# Reshaping a minibinder along the edge of UspA

An arginine near the end of the chain, on an accessible strand, marked one end of the binding site on the universal stress protein UspA from Pelomonas sp. Root1217. Nothing here was tested at the bench: the structures and all effects on binding were a model's predictions.

Target sequence: MYQRILVPTDGSTTSEKGLTEAIAIAKLSGGRIRLVHVLDALSVAIGGDGFGSYSTEFLPSLRDAGQEILTKARQRVEATGVEVDDALREMLSGRVSDQVLQEAAAWEAELIVIGTHGRRGVRRMLLGSDAEQVLRQASVPILLVRGE

Starting binder, 78 residues: MKVEELYGMSLSEALDYLDDNEVPYKVFKHPNENGEWIITIFFYLEETGYYVAARINKDDKVDYIGEYDDEEEYKKFL

Co-folded model of the target and the binder:
Amino acid sequence: MYQRILVPTDGSTTSEKGLTEAIAIAKLSGGRIRLVHVLDALSVAIGGDGFGSYSTEFLPSLRDAGQEILTKARQRVEATGVEVDDALREMLSGRVSDQVLQEAAAWEAELIVIGTHGRRGVRRMLLGSDAEQVLRQASVPILLVRGE
Amino acid sequence: MKVEELYGMSLSEALDYLDDNEVPYKVFKHPNENGEWIITIFFYLEETGYYVAARINKDDKVDYIGEYDDEEEYKKFL
């Protein structure tokens, strides 16, 4: 029975569909949810013009925005009565999928639930690249949800 | 769409086929009773009223399709 459910969250309607499924599962299992949000700290630190140096002046604003995403999602889960907490992960290199898998291992998740876009809505690739990497690489059960 | 066309498709091909037909789905990866990882694609066809479970084998091919007219029977595979 899935007692520890990890839900990657980015504030999008896509991630909300995954969260809706995770809430339903948690209610059936009596489990809890951990929300995880991954910040791309390198992209922001560079500034996008290619001349910037790594600057810690922008990291607090990035963290605040990520925390707001998590707080909003957490409040939605709390309203359902499901126990919830959250984690903010800062990515300096690699892929979002690596951060999700690291959080799953660290928190001892028993299930990862991910909302994903269909290929028509974004690209002709299989799934979103991070969702596909999690599916292939995880040693923990995975539920992918592609809604309308 | 025709459900039987999924037989022999890889996971990637099956999801492309569902996306091309604008069919929402869930994909569940979990171990079976023997500890073997299995992947199953779940979707509902409004045109037929059936819930469908399509299993991907270790060779990345759909090798089983179950069709159910009762959502509760279908949920037993989740």
């Amino acid at each position: 029975m899935y007692q520890r459910i990890l839900v990657p969250t980015d504030g999008s309607t896509t991630s909300e569909k995954g969260l809706t499924e995770a809430i339903a599962i948690a209610k059936l299992s009596g489990g809890r949810i951990r929300l995880v949000h991954v910040l791309d700290a390198l992209s922001v630190a560079i500034g996008g013009d290619g001349f910037g140096s790594y600057s810690t002046e922008f990291l607090p604003s990035l963290r605040d925005a990520g925390q707001e995403i998590l707080t909003k999602a957490r409040q939605r889960v709390e309203a359902t009565g499901v126990e919830v907490d959250d984690a903010l992960r800062e990515m300096l290199s690699g892929r979002v999928s690596d951060q999700v898998l690291q959080e799953a291992a660290a928190w001892e998740a028993e299930l990862i639930v991910i909302g994903t876009h269909g290929r028509r809505g974004v690209r002709r690739m299989l799934l979103g690249s991070d969702a596909e990497q999690v599916l292939r690489q995880a040693s923990v059960p995975i539920l992918l949800v592609r809604g309308e | 769409m025709k459900v039987e066309e999924l037989y022999g498709m890889s996971l990637s091909e099956a999801l492309d086929y569902l996306d091309d037909n604008e069919v929402p789905y869930k994909v569940f990866k979990h171990p079976n009773e023997n500890g073997e990882w299995i992947i199953t694609i779940f979707f509902y066809l409004e045109e037929t009223g059936y819930y469908v479970a399509a299993r991907i084998n270790k060779d990345d091919k759909v090798d089983y399709i179950g069709e159910y007219d009762d959502e509760e029977e279908y949920k037993k595979f989740l």

Binder residues Tyr25, Val27 and Lys29 formed backbone hydrogen bonds with the target's Arg146, Leu144 and Ile142, respectively, pairing the chains as in a β-sheet. The binder's first helix offered Asp16 and Asp19 to the target's Arg119 and Arg146. In each round, a script made several changes to the best design so far.

## Round 1

S12D, F28M and F42L left the score about level, and none was kept. On the binder's pairing strand, Met28 retained phenylalanine's contacts with the target's Tyr2 and Leu143 but gave up Ile142. A flexible hydrophobic chain apparently could replace the ring. Binder position 12 only grazed the target, and position 42 stayed clear of it.

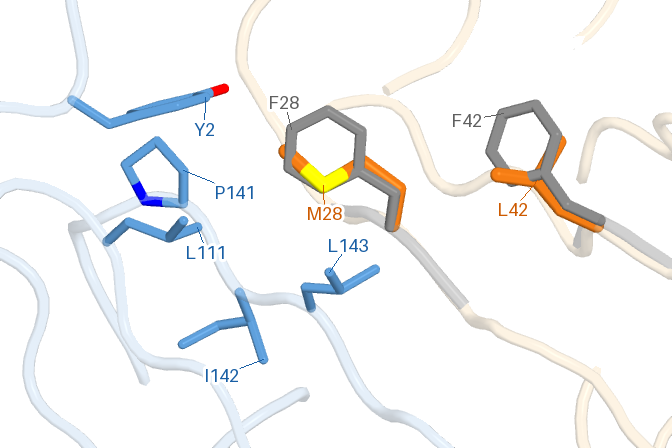
F28M and F42L near the target's Tyr2, Ile142 and Leu143, with old side chains gray, new ones orange and target residues blue. Here and below, any dashes link polar atoms that lie close in one sampled model; the text goes by what most predictions agree on, which may be fewer bonds.

## Round 2

With Y25W, F28M and H30R, the design was superior by the score, and all three were carried forward. The binder's Trp25, in the loop before the strand, kept the backbone bond to the target's Arg146 and lay against it, offering a broader aromatic face. Binder Met28 met the target's Leu111 and Leu143, while Arg30 rested on Pro141, which histidine had only brushed. Better surface coverage may explain the gain, but no single change could be credited.

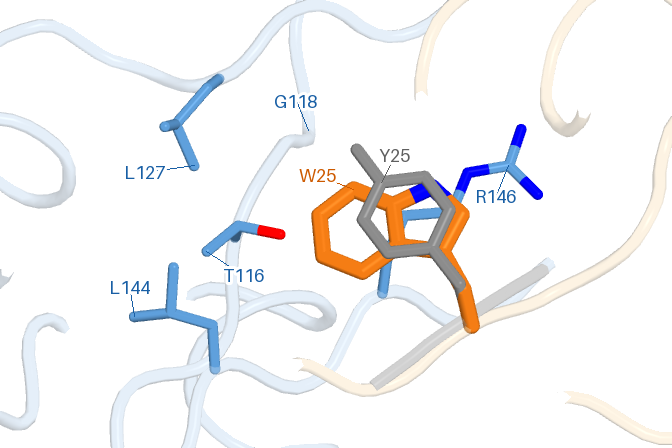
Y25W beside the target's Thr116, Gly118 and Arg146.

## Round 3

D19N, M28E and K29Y gave a binder predicted to bind more weakly, and were dropped. Its Asn19 reduced the salt bridge with the target's Arg146 to a hydrogen bond. Binder Glu28 bonded to the target's Tyr2 but abandoned Leu111 and Leu143, whose oily surfaces suit a charge poorly. Binder Tyr29 still touched the target's Leu135, yet lost lysine's hydrogen bond to its backbone.

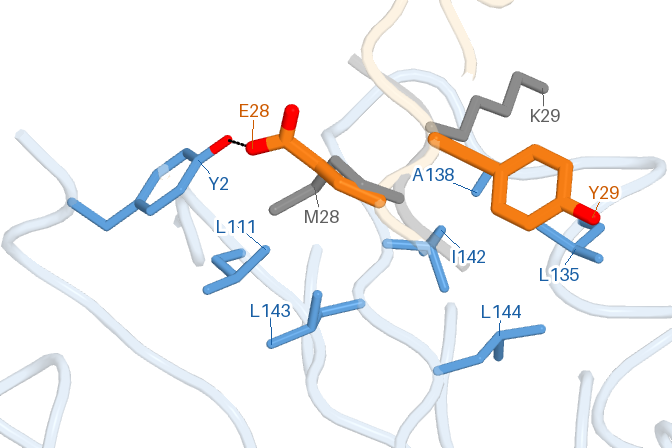
K29Y and M28E among the target's Tyr2, Leu111, Leu135 and Leu143.

## Round 4

The combination K26N, M28K and R30Q proved far inferior by the score and was discarded. All three positions on the binder's strand loosened their hold: Asn26 lost the salt bridge to the target's Glu21, Lys28 lost the close fit against Leu111 and Leu143, and Gln30 merely skimmed Pro141. Both charges had now accompanied a decline at position 28, suggesting a need for hydrophobic character.

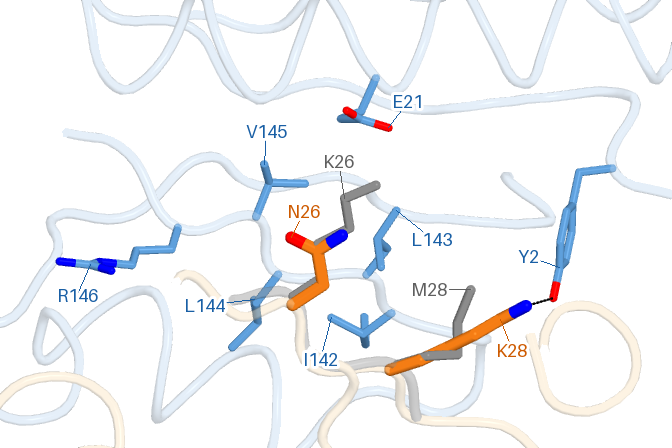
K26N and M28K opposite the target's Glu21 and Leu143.

## Round 5

D19E, K26S and V27L made little difference to predicted binding and were not adopted. The binder's Glu19 preserved the salt bridge with the target's Arg146, and its Leu27 preserved both backbone pairing and packing with Leu144. Binder Ser26 traded the target's Glu21 for Val145, so that salt bridge appeared dispensable.

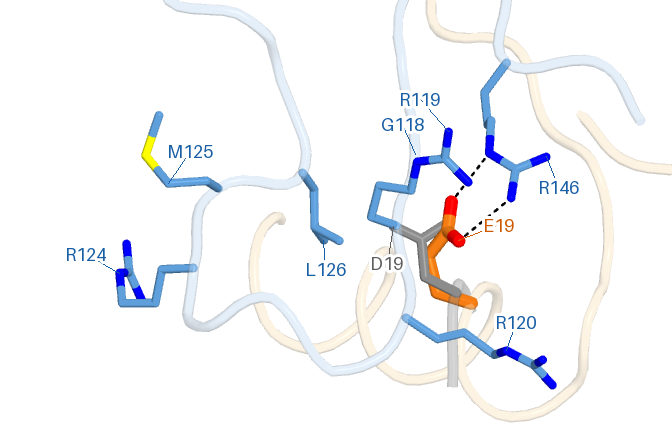
D19E near the target's Arg119 and Arg146.

## Round 6

After D19S, P24W and K26R, the score hardly moved, and the best design so far stood. The binder's Ser19 surrendered the salt bridge to the target's Arg146. Meanwhile, binder Trp24 covered the target's Arg146, Gly147 and Glu148, and Arg26 kept the bridge to Glu21 while reaching Leu143. The added packing may have offset the lost charge pair.

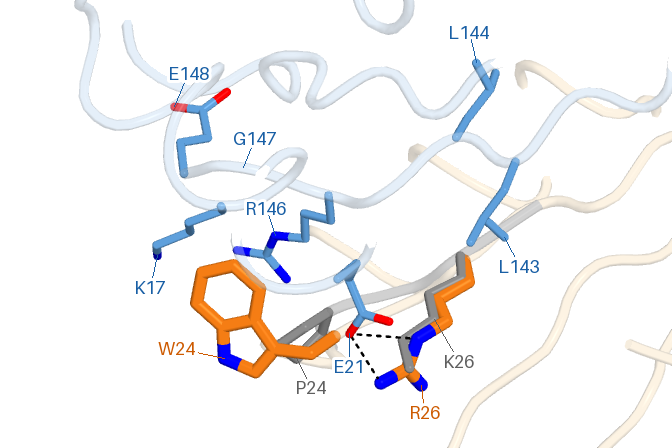
K26R and P24W with the target's Glu21, Leu143, Arg146 and Glu148.

## Round 7

L11K, K26N and R30K weakened predicted binding and were set aside. In the binder's first helix, Lys11 exchanged a faint contact with the target's Leu135 for an equally faint one with Glu132, forming no salt bridge. Binder Asn26 left the target's Glu21 for Val145, while Lys30 stayed on Pro141. Positions 11 and 26 were the likelier culprits, though serine had made the same trade at 26 without evident harm.

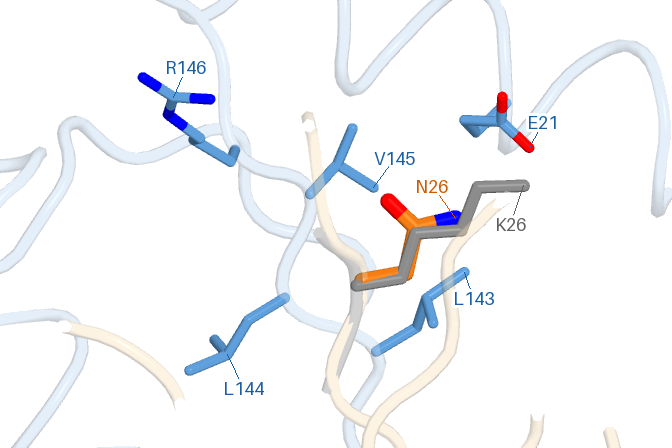
K26N near the target's Glu21 and Val145.

## Round 8

The design carrying E22D, V27I and W37F was inferior by the score and went no further. Binder Ile27 kept valine's contacts with the target's Leu144, and Asp22 only grazed Arg146. The visible loss was on the binder's second strand, where Phe37 covered the target's Ser139 and Val140 but missed Pro141. Tryptophan's larger ring system probably spanned this loop better.

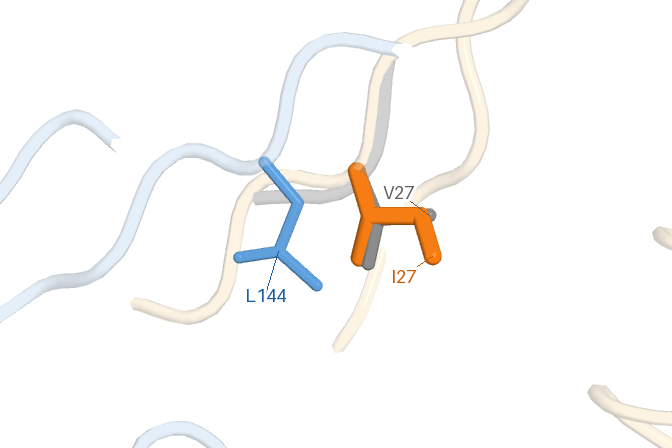
V27I against the target's Leu144.

## Round 9

L11E, D20A and V27T led to weaker predicted binding, so none was retained. Binder Thr27 maintained backbone pairing with the target's Leu144 but lost the packing against it, plausibly because a polar hydroxyl had replaced a methyl group. Binder Glu11 drew away from the target's Leu135, and position 20 remained out of contact. The binder's Lys29 and Trp37 also lost some packing.

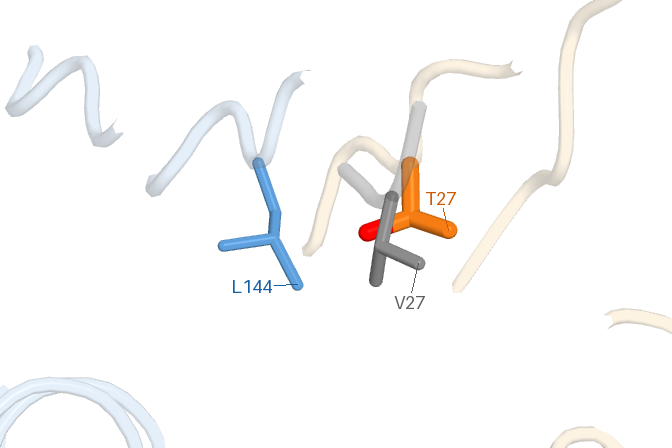
V27T facing the target's Leu144.

## Round 10

D20S, E22D and R30K produced a near tie by the score and were not kept. Binder positions 20 and 22 had little or no contact with the target. The binder's Lys30 lay on the target's Pro141 as arginine had, presumably through the hydrocarbon stem they share. This pointed suspicion in rounds 7 and 8 away from R30K and E22D.

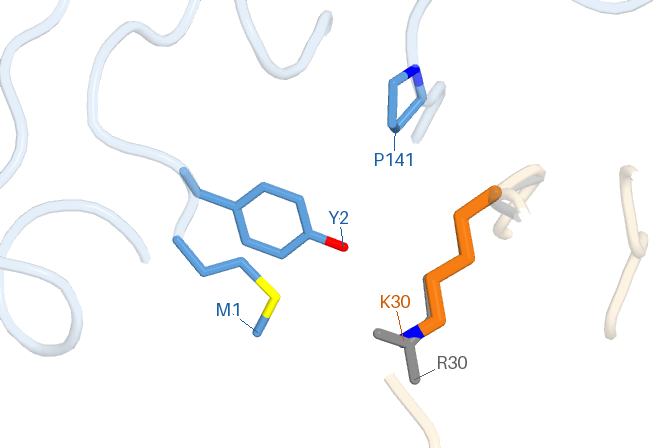
R30K beside the target's Tyr2 and Pro141.

## Round 11

L11Y, A54L and Y74I yielded a design predicted to bind more tightly, which became the best design so far. Where leucine had just brushed the target's Leu135, binder Tyr11 lay against Leu135 and Glu132 and hydrogen-bonded to the latter. A ring tipped with a hydroxyl suits such a mixed helical surface. Binder Trp25 also gained the target's Gly118. Tyr11 was the most direct explanation, although the binder's Leu54 and Ile74, both away from the target, might have helped indirectly.

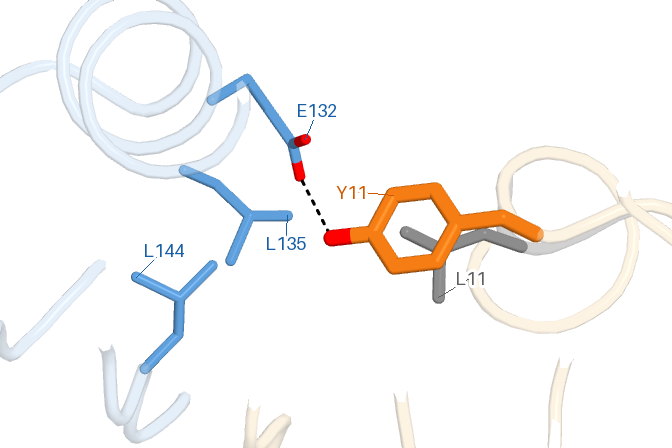
L11Y with the target's Glu132, Leu135 and Leu144.

## Round 12

With L15V, D20L and M28V, the binder came out inferior by the score, and the changes were dropped. Its Val15 no longer reached the target's Arg119, and its Val28 lost Leu111 and scarcely met Leu143. Both valines were hydrophobic but probably too short. Binder position 20 still touched nothing on the target, and Tyr11 lost its hydrogen bond to the target's Glu132.

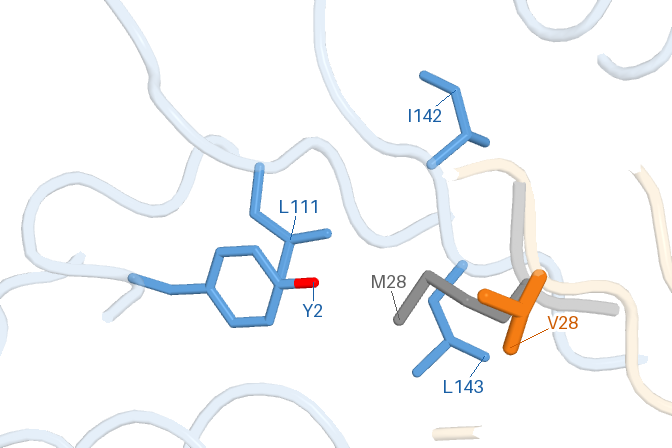
M28V opposite the target's Leu111, Ile142 and Leu143.

## Round 13

D16Q, K29L and P31M were predicted to weaken binding greatly and were rejected. Binder Gln16 replaced the salt bridge to the target's Arg119 with a hydrogen bond. Binder Leu29, lacking an amino group, lost the bond to the target's Leu135 backbone and settled against Leu126, Ile142 and Leu144, while Met31 met Arg136. The binder seemed to have shifted, as its Trp37 left the target's Ser139 and Val140. New hydrophobic contacts did not compensate.

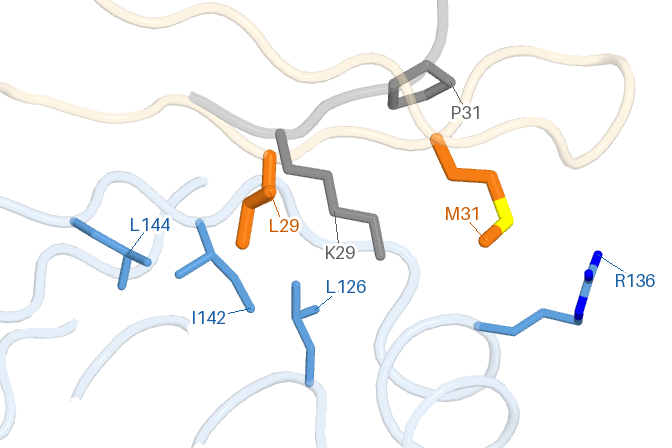
K29L and P31M near the target's Leu126, Arg136, Ile142 and Leu144, with the old binder laid onto the new pose.

## Round 14

K26L, M28K and K29G left the design far inferior by the score, and it was abandoned. The model could not place this binder reliably, so its new contacts were unknown. Chemically, the changes removed its charged partner for the target's Glu21, put a charge where methionine had met Leu111 and Leu143, and deleted the side chain that held Leu135. Glycine also tends to destabilize strands.

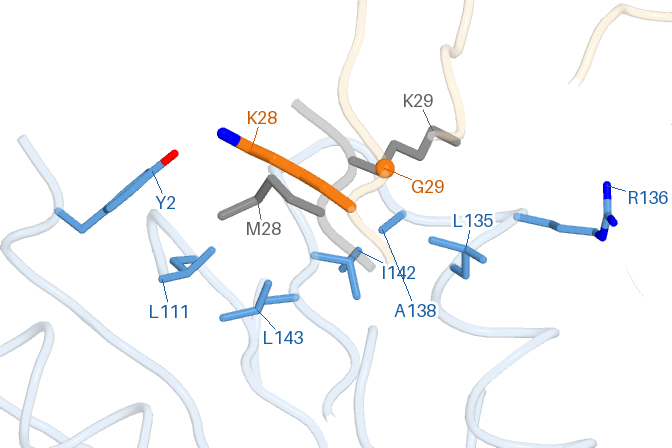
K29G and M28K with the target's Leu111, Leu135, Ile142 and Leu143.

## Round 15

Predicted binding was essentially unchanged by L15M, D16E and R30K, and none was adopted. Binder Met15 and Glu16 only skimmed the target's Arg119, losing the packing and salt bridge there, while Lys30 again held Pro141. The binder's Val23 gained a backbone hydrogen bond to the target's Arg146, and its Trp25 reached Leu144. Either those gains compensated, or the Arg119 contacts mattered only modestly.

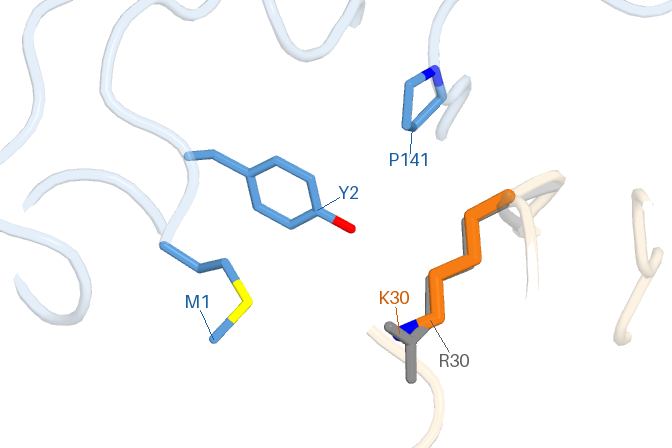
R30K near the target's Met1, Tyr2 and Pro141.

## Round 16

V23Q, K26L and R30V scored about the same as the best design so far, which stayed in place. Binder Leu26 gave up the target's Glu21 and nestled against Leu143 and Val145, while the binder's Lys75 took over the salt bridge. Binder Gln23 bonded through its backbone to the target's Arg146, and Val30 largely lost Pro141. Tolerance of K26L here implicated M28K, K29G or both in round 14.

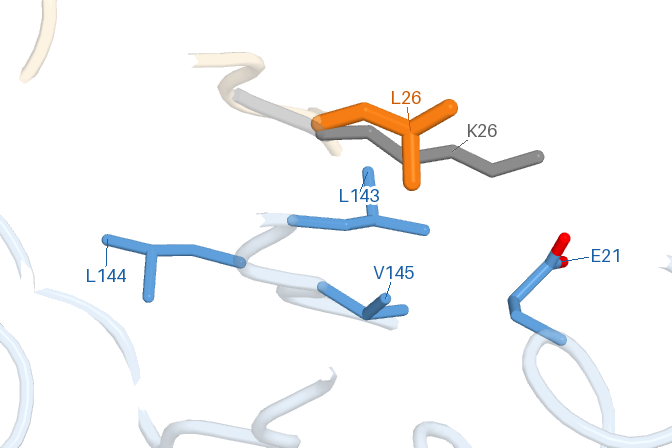
K26L among the target's Glu21, Leu143 and Val145.

## Round 17

D19Q, K26N and L78N gave weaker predicted binding and were discarded. Binder Gln19 forfeited the salt bridge to the target's Arg146, turning to Arg120 and the backbone of Arg119. Binder Asn26 kept only the target's Val145, and the terminal Asn78 lost a faint contact with Tyr2 and Leu143. Losing both salt bridges may have cost more than losing either, and asparagine is also a poor strand former.

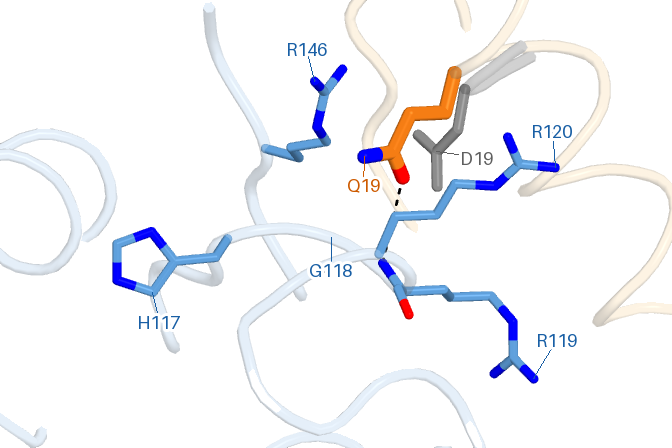
D19Q near the target's Arg119, Arg120 and Arg146.

## Round 18

The changes L15K, D19S and V27N made a design far inferior by the score, and none survived. Binder Lys15 left the target's Arg119 for a salt bridge with Glu132, Ser19 lost its bridge to Arg146, and Trp25 slipped off Thr116 and Gly118. Binder Asn27 still paired with and touched the target's Leu144, but burying an amide against leucine was probably costly. The contacts alone did not explain so large a decline.

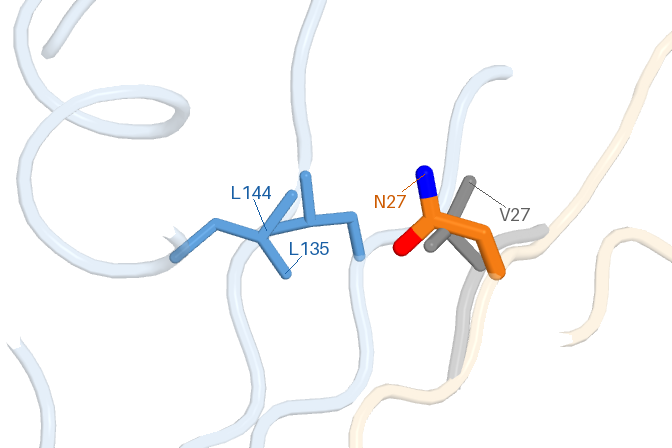
V27N beside the target's Leu135 and Leu144.

## The final design

The best design overall came from round 11 and carried L11Y, Y25W, F28M, H30R, A54L and Y74I. It was far superior to the start by the score, with a confidently modelled interface.

Final sequence: MKVEELYGMSYSEALDYLDDNEVPWKVMKRPNENGEWIITIFFYLEETGYYVALRINKDDKVDYIGEYDDEEEIKKFL

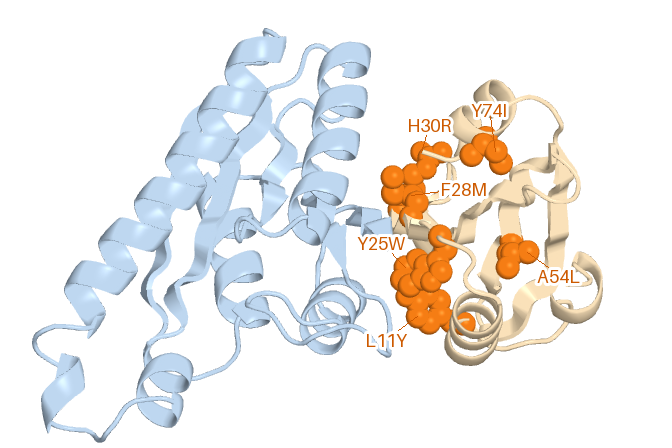
The final complex, with the target pale blue, the binder pale orange and side chains that differ from the start shown as orange spheres.

## What this target wants

The predictions favored a binder whose residues 25, 27 and 29 paired backbone to backbone with the target's Arg146, Leu144 and Ile142. Along that stretch, they favored tryptophan at 25 against the target's Arg146, valine or leucine at 27 against Leu144, and methionine or phenylalanine at 28 against Leu143. Lysine at 29 both packed against the target's Leu135 and bonded to its backbone, and every design replacing it fared worse.

Around this core, the model favored binder Tyr11 against the target's Glu132 and Leu135, and binder Trp37 across the target's Ser139 to Pro141. An acid at binder position 19 suited the target's Arg146, while the binder's Leu15 and Asp16 made seemingly less essential contacts with Arg119. Binder position 26 tolerated lysine, arginine, serine or leucine, and position 30 tolerated arginine, lysine or valine.

The predictions argued against charges at binder positions 11 and 28, polar residues at 27, valine at 15 or 28, amides at 19 and asparagine at 26. Because changes always came in groups, these preferences were inferred from patterns across the rounds.